# Replacements in an antibody Fv against a glutaredoxin-like protein

The target is a glutaredoxin-like protein from Pleosporales.

Target sequence: MFRATSRLLECQVTFFTRSTCGLCDTAKAVVQNVNKTRPLQYQEINVMEPGQEKWKEVYEFDTPVVHIDKASASETTTSSLKLMHRFKEEEVTKLMDEAERS

Starting Fv, numbered sequentially along each chain: VH: EVQLVQSGAEVKKPGSSVKVSCKASGGTSSIHAFSWVRQAPGQGLEWMGGIIRLFDTTNYAQKFQGRVTITADESTSTAYMELSSLRSEDTAVYYCARTSLDRFLIVSWGQGTLVTVSS VL: NFMLTQPHSVSESPGKTVTISCTRSSGSIEDNDVYWYQQRPGSAPTTVIYRYDQRPSGVPDRFSGSIDSSSNSASLTISGLKTEDEADYYCQSSDSSTGDVVFGGGTKLTVL

Co-folded model of the target and the binder:
């Protein structure tokens, strides 16, 4: 099946992590695997880094978190579609489909 | 670092209600998720319910459905738990807890509030 | 709903190792993270293990957690026992279908 690969259709995916995060490597690999077959715009935020206090306040104890936003979104917010902690490739692609419809 | 300070001990009669407060202070400015856990004398821990302010959701343990109301005031960083139609078996220490957004990790515990229900 | 079953009590001598089990009655232990809390007499609980095997800052590395999928159980292991480890220990997990938080019945650890 031909997949839509234009930059106009690529969801924005923001991966929230921190340096002491036992689940983060596994969750990051899930997003990377999705990206191999369905291109996405990947961004990574370490919530513990200076300048990320807004995200630390929300996600310090919840990483990994992934936000999925439609391609045209100007920013990611706490209202974005999201998955937390443990998730599978199918869950990521389902939210990417949902983001594209909205 | 974040401290949860609960309201003081209460003595209540059967059939009445109690409302326990839990104020977060120190550390970060916003607390987005609270749970309430009680412990009857000599007994184990029992989850009552929790609130996730970020997602505007409240969940109650089935045992307490209809008797418990959990709320939070984000501007004061204070959570509340109200338990109605009190019975003698509701005598317990009531703990508030700050949790992760999925409510399963308890990050910090309040000092506990003893509620005694006696005639 | 499901239950988490712990032994009622365990005891062991200082310097030795103890393991406290936590068996889930239904649903998979692998699908629902396990947390462990320590409660000393007269005190509020504190977290000693989260998400199966992670230690919060300040918890000594002699505390460790593990799971055994074949028995559908989690374990808290405390090595090099000290008298201050004498406490009640609770495991906790979740019911993924309802979002309920469930505690085990608790285990009293005596250090003799």
């Amino acid at each position: 099946m031909f997949r839509a690969t234009s930059r106009l259709l690529e969801c924005q995916v923001t991966f929230f992590t921190r340096s002491t995060c036992g689940l983060c490597d596994t969750a990051k690999a899930v997003v990377q695997n999705v990206n191999k077959t369905r291109p996405l715009q990947y961004q990574e935020i370490n919530v513990m880094e200076p300048g990320q206090e807004k995200w630390k306040e929300v996600y310090e104890f919840d990483t990994p978190v992934v936000h999925i936003d439609k391609a045209s979104a100007s920013e990611t917010t706490t209202s974005s579609l999201k998955l937390m902690h443990r998730f599978k490739e199918e869950e990521v692609t389902k939210l990417m489909d949902e983001a594209e419809r909205s | 670092e974040v401290q949860l300070v609960q309201s003081g001990a209460e003595v209540k009669k059967p059939g009445s209600s109690v409302k326990v407060s839990c104020k977060a202070s120190g550390g970060t400015s916003s607390i987005h998720a609270f749970s309430w856990v009680r412990q009857a004398p000599g007994q184990g821990l029992e989850w009552m319910g929790g609130i996730i302010r970020l997602f505007d959701t409240t969940n109650y343990a089935q045992k307490f459905q209809g008797r418990v109301t959990i709320t939070a005031d984000e501007s004061t960083s204070t959570a509340y738990m109200e338990l109605s139609s009190l019975r003698s078996e509701d005598t317990a220490v009531y703990y508030c807890a700050r949790t992760s957004l999925d409510r399963f990790l308890i990050v910090s515990w309040g000092q506990g509030t003893l509620v005694t229900v006696s005639s | 709903n499901f239950m988490l079953t712990q032994p009622h009590s365990v005891s062991e001598s200082p310097g030795k190792t103890v393991t406290i089990s936590c068996t889930r009655s239904s649903g998979s232990i692998e699908d629902n993270d396990v947390y462990w809390y320590q409660q000393r007499p007269g005190s509020a609980p504190t977290t000693v293990i989260y998400r199966y095997d992670q230690r919060p800052s300040g918890v000594p590395d002699r505390f460790s957690g593990s799971i055994d999928s074949s028995s559908n159980s989690a374990s808290l292991t405390i090595s090099g026992l000290k008298t201050e480890d004498e406490a009640d220990y609770y495991c906790q997990s979740s019911d993924s279908s309802t979002g309920d938080v469930v505690f085990g019945g608790g285990t009293k650890l005596t250090v003799l």

All structures and changes in binding described here are computed predictions, with no measurement to confirm them.

## Design 1: VH H32Y

The CDR-H1 replacement VH H32Y leaves predicted binding about level, so the starting Fv remains the current lead. The histidine only grazes target E57 and V58, while the larger tyrosine rests against V58. Elsewhere, VL R51 stops packing against target H85, and the gain and loss may cancel.

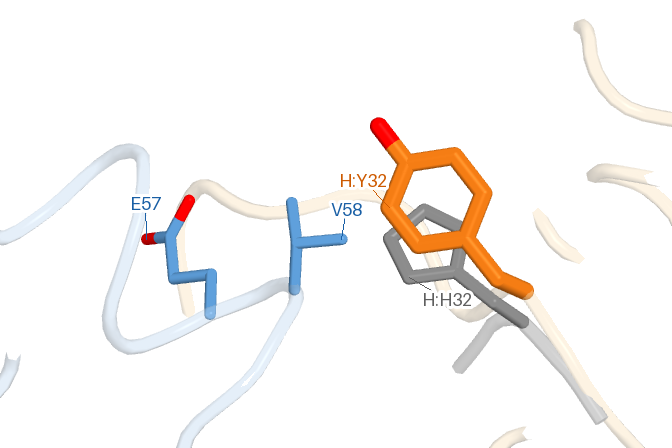
VH H32Y beside target E57 and V58, with the old side chain in gray, the new one in orange and target residues in blue. Each close-up shows one of several predicted models, with close polar atoms joined by dashes; the text goes by what most predictions agree on, which may be fewer bonds.

## Design 2: VH S100V, L101H, D102V and VL E30R

Combining VH S100V, L101H and D102V in CDR-H3 with VL E30R in CDR-L1 gives a better predicted binder. It becomes the current lead, and all four replacements carry forward.

VH S100 hardly reaches target F61 and D62, whereas valine packs against both and against H85. VH H101 keeps the leucine's contacts with target Y59, D62 and M84, including the hydrogen bond from its own backbone to D62. It also leans on target V58 and hydrogen-bonds to that residue's backbone, which a leucine side chain cannot do. VH D102V gives up a hydrogen bond to target H85 but removes a negative charge near target D62, and the valine lies against M84 and H85. VL R30 just brushes target R86, where the glutamate has no lasting contact.

Around these sites, VH R98 gains a hydrogen bond to the target E57 backbone, VL Y50 engages target R18 and F61, and VL R51 loses its bond to the F61 backbone. Closer packing and less charge repulsion plausibly help, but no single replacement can take the credit.

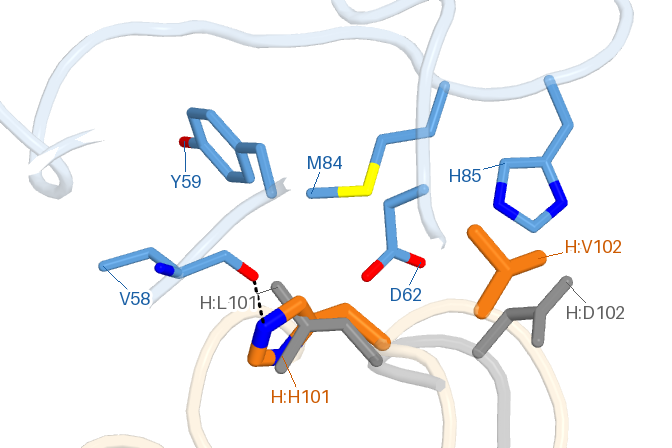
VH L101H and D102V with target V58, Y59, D62, M84 and H85.

## Design 3: VH F104Y

With VH F104Y, the Fv is a poorer predicted binder than the current lead, and the replacement is dropped. Neither ring at this CDR-H3 position makes steady contact with the target. VH H32 and VH L54 gain packing against target V58 and T78 respectively, while VH V100 loses touch with target H85. The added hydroxyl may shift the loop, though these contacts offer no clear cause.

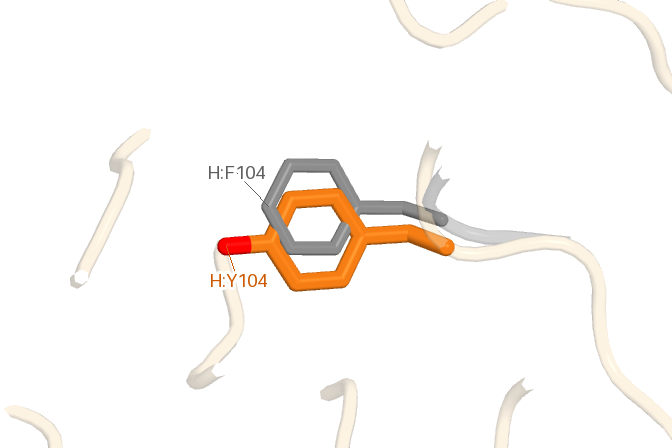
VH F104Y, with no target residue near enough to draw.

## Design 4: VH T28K, H101I and VL D33F, R51H

VH T28K and H101I, together with VL D33F and R51H, make a far poorer predicted binder and are not kept. The variant cannot be placed reliably on the target, so only the old contacts can be read.

In the current lead, the VH T28 backbone hydrogen-bonds to target E57, and VH H101 to the target V58 backbone. VL D33 forms a salt bridge with target R86. VL R51 lies against target L23 and hydrogen-bonds to H85 and the T63 backbone. Isoleucine and phenylalanine cannot supply the polar side-chain contacts they displace, but the effects of the four replacements cannot be separated.

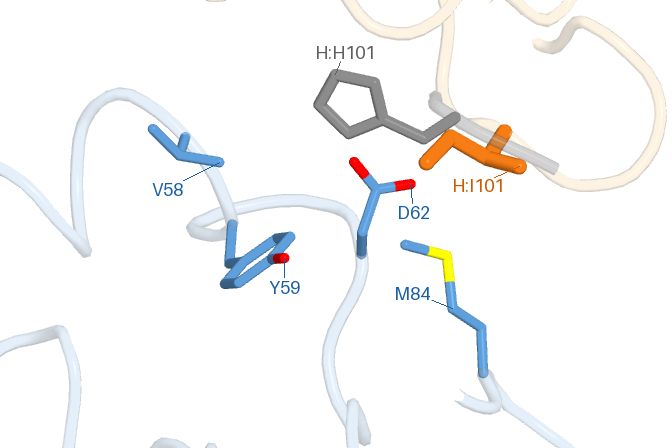
VH H101I with target V58, Y59, D62 and M84.

## Design 5: VL D33W

On its own, VL D33W yields a much poorer predicted binder, and the current lead stands. The CDR-L1 aspartate pairs with the positive charge of target R86, whereas tryptophan is neutral and bulky. No dependable complex emerges, probably reflecting the lost salt bridge and perhaps crowding.

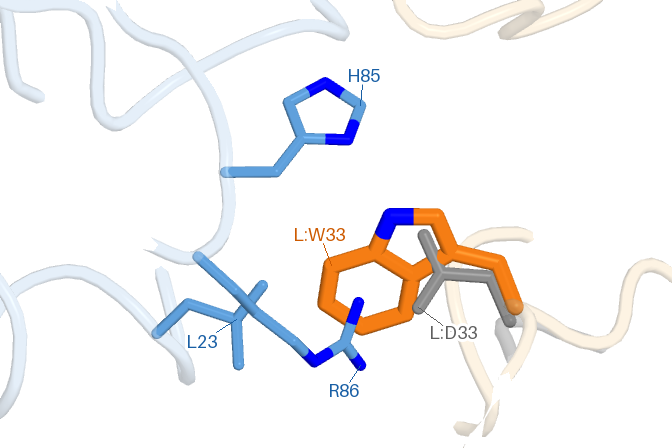
VL D33W laid onto the current lead's pose, with target L23, H85 and R86.

## Design 6: VL R51S

The CDR-L2 replacement VL R51S produces a far poorer predicted binder and is set aside. Its position on the target is uncertain. Serine is presumably too short to span target L23, the T63 backbone and H85 as arginine does with its long stem and hydrogen-bonding tip.

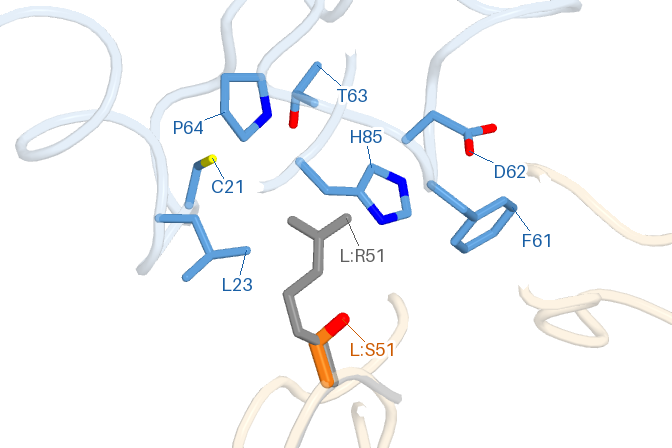
VL R51S laid onto the current lead's pose, with target residues including L23, T63 and H85.

## Design 7: VH T58L

VH T58L, in CDR-H2, makes a better predicted binder and becomes part of the current lead. Neither threonine nor leucine touches the target consistently, so the contacts do not explain the gain.

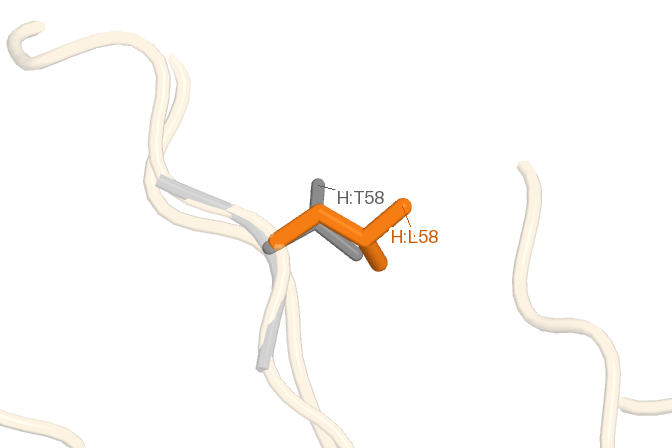
VH T58L, with no target residue close enough to show.

## Design 8: VH F104Y

Added to the current lead, which now carries VH L58, VH F104Y gives a much poorer predicted binder. The phenylalanine stays. It has no stable target contact, yet the tyrosine variant lacks a convincing bound arrangement. Since tyrosine loses in both backgrounds, its hydroxyl may disturb the shape of CDR-H3 or packing within the Fv.

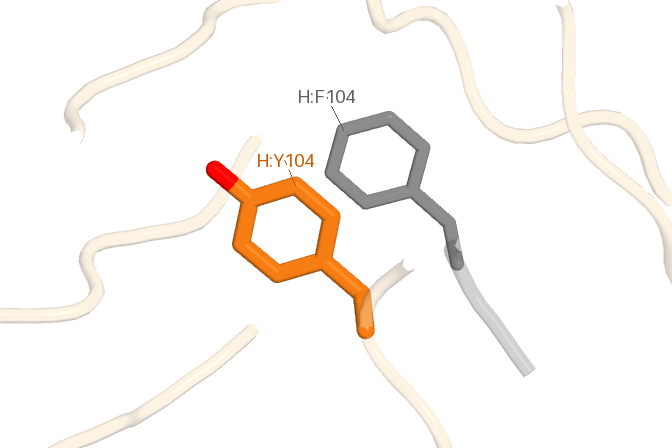
VH F104Y, shown without target residues because none lies close by.

## Design 9: VL Y50W

A far poorer predicted binder results from the framework replacement VL Y50W, so the current lead is unchanged. The tyrosine hydrogen-bonds to target R18 and packs against F61, while the variant has no reliable placement. Tryptophan is still aromatic, but it lacks the hydroxyl and may be too wide for this site.

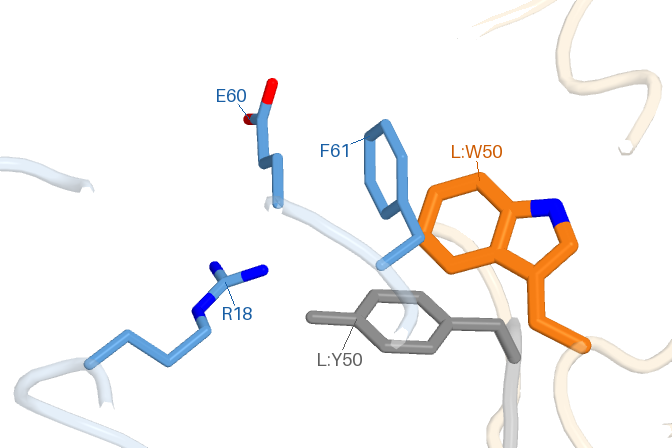
VL Y50W with target R18, E60 and F61.

## Design 10: VH R103G

With VH R103G in CDR-H3, the Fv is a better predicted binder and takes over as the current lead. Neither residue holds a contact with the target. Glycine may let the loop bend more comfortably, or shedding a long charged side chain may help, but the contacts establish neither idea.

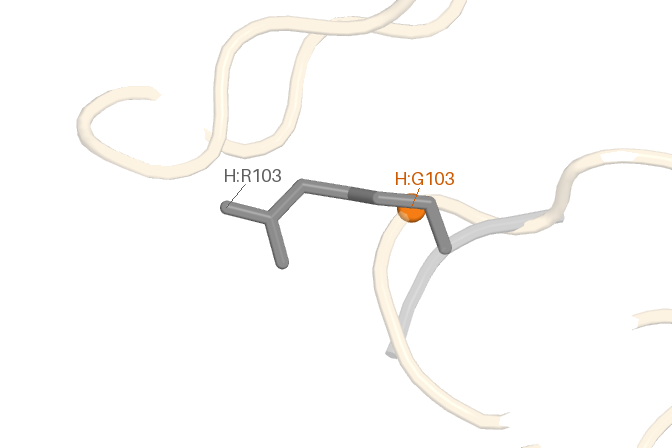
VH R103G, with no target residue within drawing distance.

## Design 11: VH F55D and VL D33S, Y50M, R51L

VH F55D plus VL D33S, Y50M and R51L is a much poorer predicted binder, and none of the replacements carries forward. The modelled complex is too uncertain to interpret. In the current lead, VH F55 rests on target K82 and M84, packing that a small charged aspartate is unlikely to reproduce. The VL replacements remove the groups that bond to target R86, R18, T63 and H85. Any of these losses could contribute.

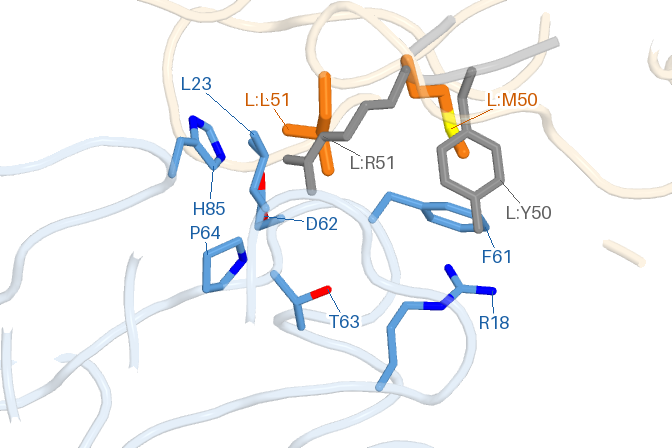
VL R51L and Y50M with target residues including R18, L23, F61, T63 and H85.

## Design 12: VL D33Y

VL D33Y leaves the Fv a far poorer predicted binder and is discarded. The tyrosine settles against target L23 and H85, but the salt bridge to R86 is gone. VL Y52 also loses its hydrogen bond to target R86, while VL R51 gains one to the target F61 backbone. The new contacts apparently cannot make up for releasing R86, a reading that also fits VL D33W.

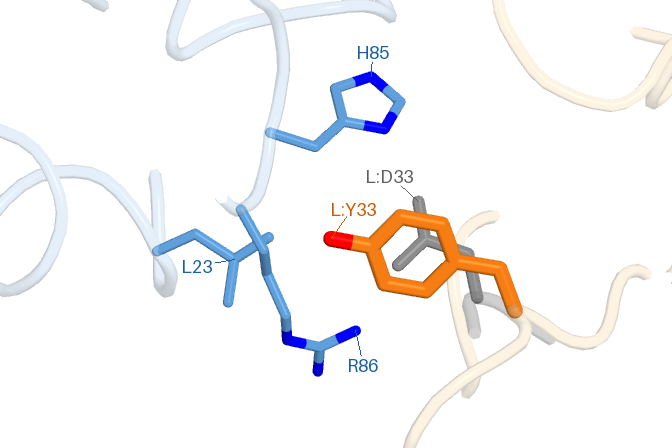
VL D33Y with target L23, H85 and R86.

## Design 13: VH V100H, V107M and VL N32Q, D33Y

Together, VH V100H and V107M with VL N32Q and D33Y give a much poorer predicted binder, leaving the current lead in place. No trustworthy binding geometry is found. Both VH valines sit against target F61, where larger side chains may not fit, and VL N32 only skims target R86. VL D33Y is already very costly alone, so this design says little about the other three replacements.

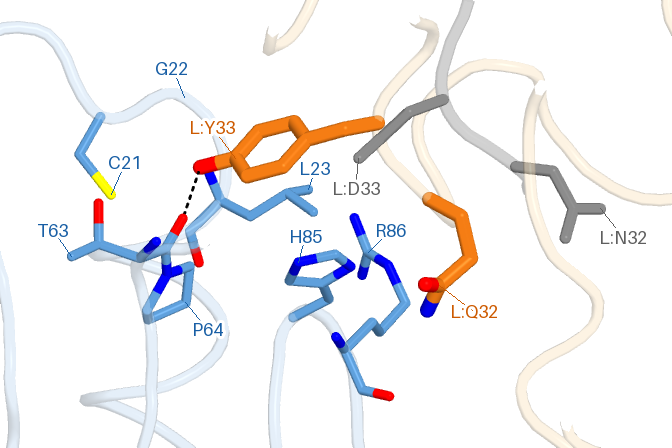
VL D33Y and N32Q with target residues including L23, H85 and R86.

## Design 14: VH V102Y

The VH V102Y variant is a far poorer predicted binder and is not retained. Valine fits against target M84 and H85, whereas the tyrosine variant has no well-defined position on the target. Its ring may need more room than this surface allows.

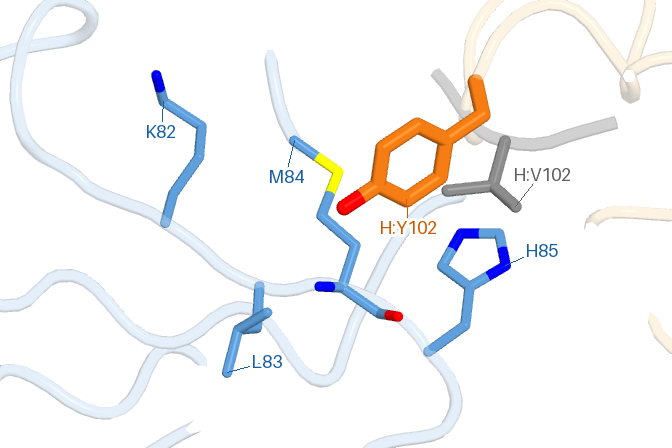
VH V102Y laid onto the current lead's pose, with target K82, L83, M84 and H85.

## Design 15: VH F55E, V100Y and VL D33E, R51W

Introducing VH F55E and V100Y with VL D33E and R51W makes a much poorer predicted binder, and the current lead holds. The new contacts cannot be read with confidence. The replacements alter the VH side chains that pack against target K82, M84, F61 and D62, and remove the VL arginine that bonds to target T63 and H85. VL D33E keeps its negative charge, but whether glutamate alone could serve target R86 remains open.

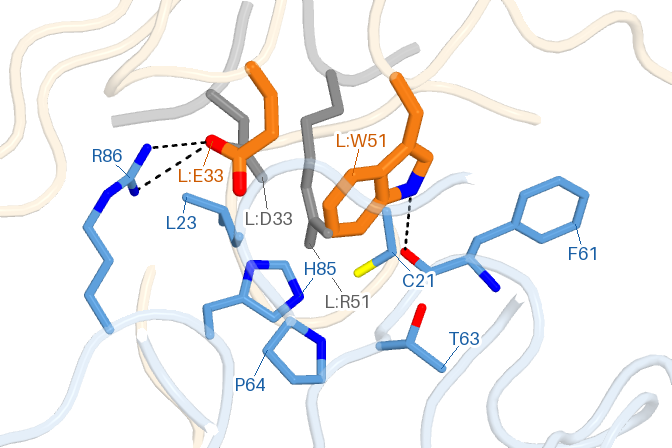
VL R51W and D33E with target residues including L23, T63, H85 and R86.

## The resulting Fv

Design 10 is the best overall and a far better predicted binder than the starting Fv, with a confidently modelled interface. It carries VH T58L, S100V, L101H, D102V and R103G, along with VL E30R.

Final sequence: VH: EVQLVQSGAEVKKPGSSVKVSCKASGGTSSIHAFSWVRQAPGQGLEWMGGIIRLFDTLNYAQKFQGRVTITADESTSTAYMELSSLRSEDTAVYYCARTVHVGFLIVSWGQGTLVTVSS VL: NFMLTQPHSVSESPGKTVTISCTRSSGSIRDNDVYWYQQRPGSAPTTVIYRYDQRPSGVPDRFSGSIDSSSNSASLTISGLKTEDEADYYCQSSDSSTGDVVFGGGTKLTVL

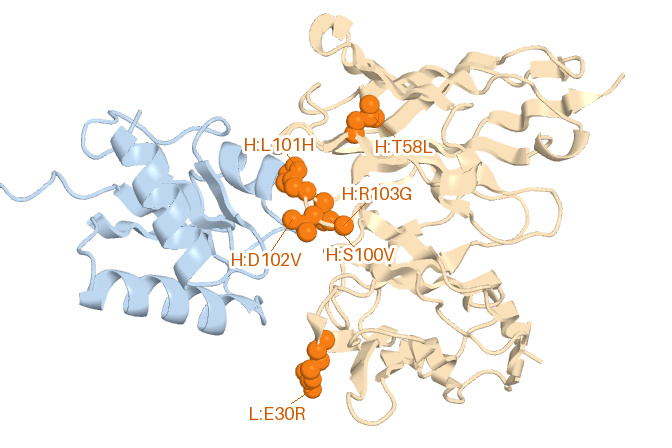
The whole final complex, with the target in pale blue, the Fv in pale orange and side chains that differ from the start as orange spheres.

## What the predictions favor against this target

On VL, the predictions favor specific polar partners: D33 for the charge of target R86, the long R51 for target L23, T63 and H85, and Y50 with its hydroxyl and ring for target R18 and F61. Single replacements at each of these positions sharply weaken predicted binding. VL Y52 and the VL R30 backbone add hydrogen bonds to target R86.

On VH, the favored CDR-H3 sets compact valines at 100, 102 and 107 against the target surface formed by F61, D62, M84 and H85. VH H101 combines packing with hydrogen bonds to target V58 and D62. The gain at VH 100 to 102 comes from a combined design, so these residues are best treated as a set. VH T28, H32 and R98 hold the target helix at E57 and V58, and the aromatic VH F55 covers target K82 and M84. Without steady target contact, VH L58, G103 and F104 are also preferred over the alternatives tried.

The predictions argue against aromatic rings at VL 33, serine at VL 51, tryptophan at VL 50 and tyrosine at VH 102 or 104. More tentatively, they favor keeping acidic side chains away from target D62.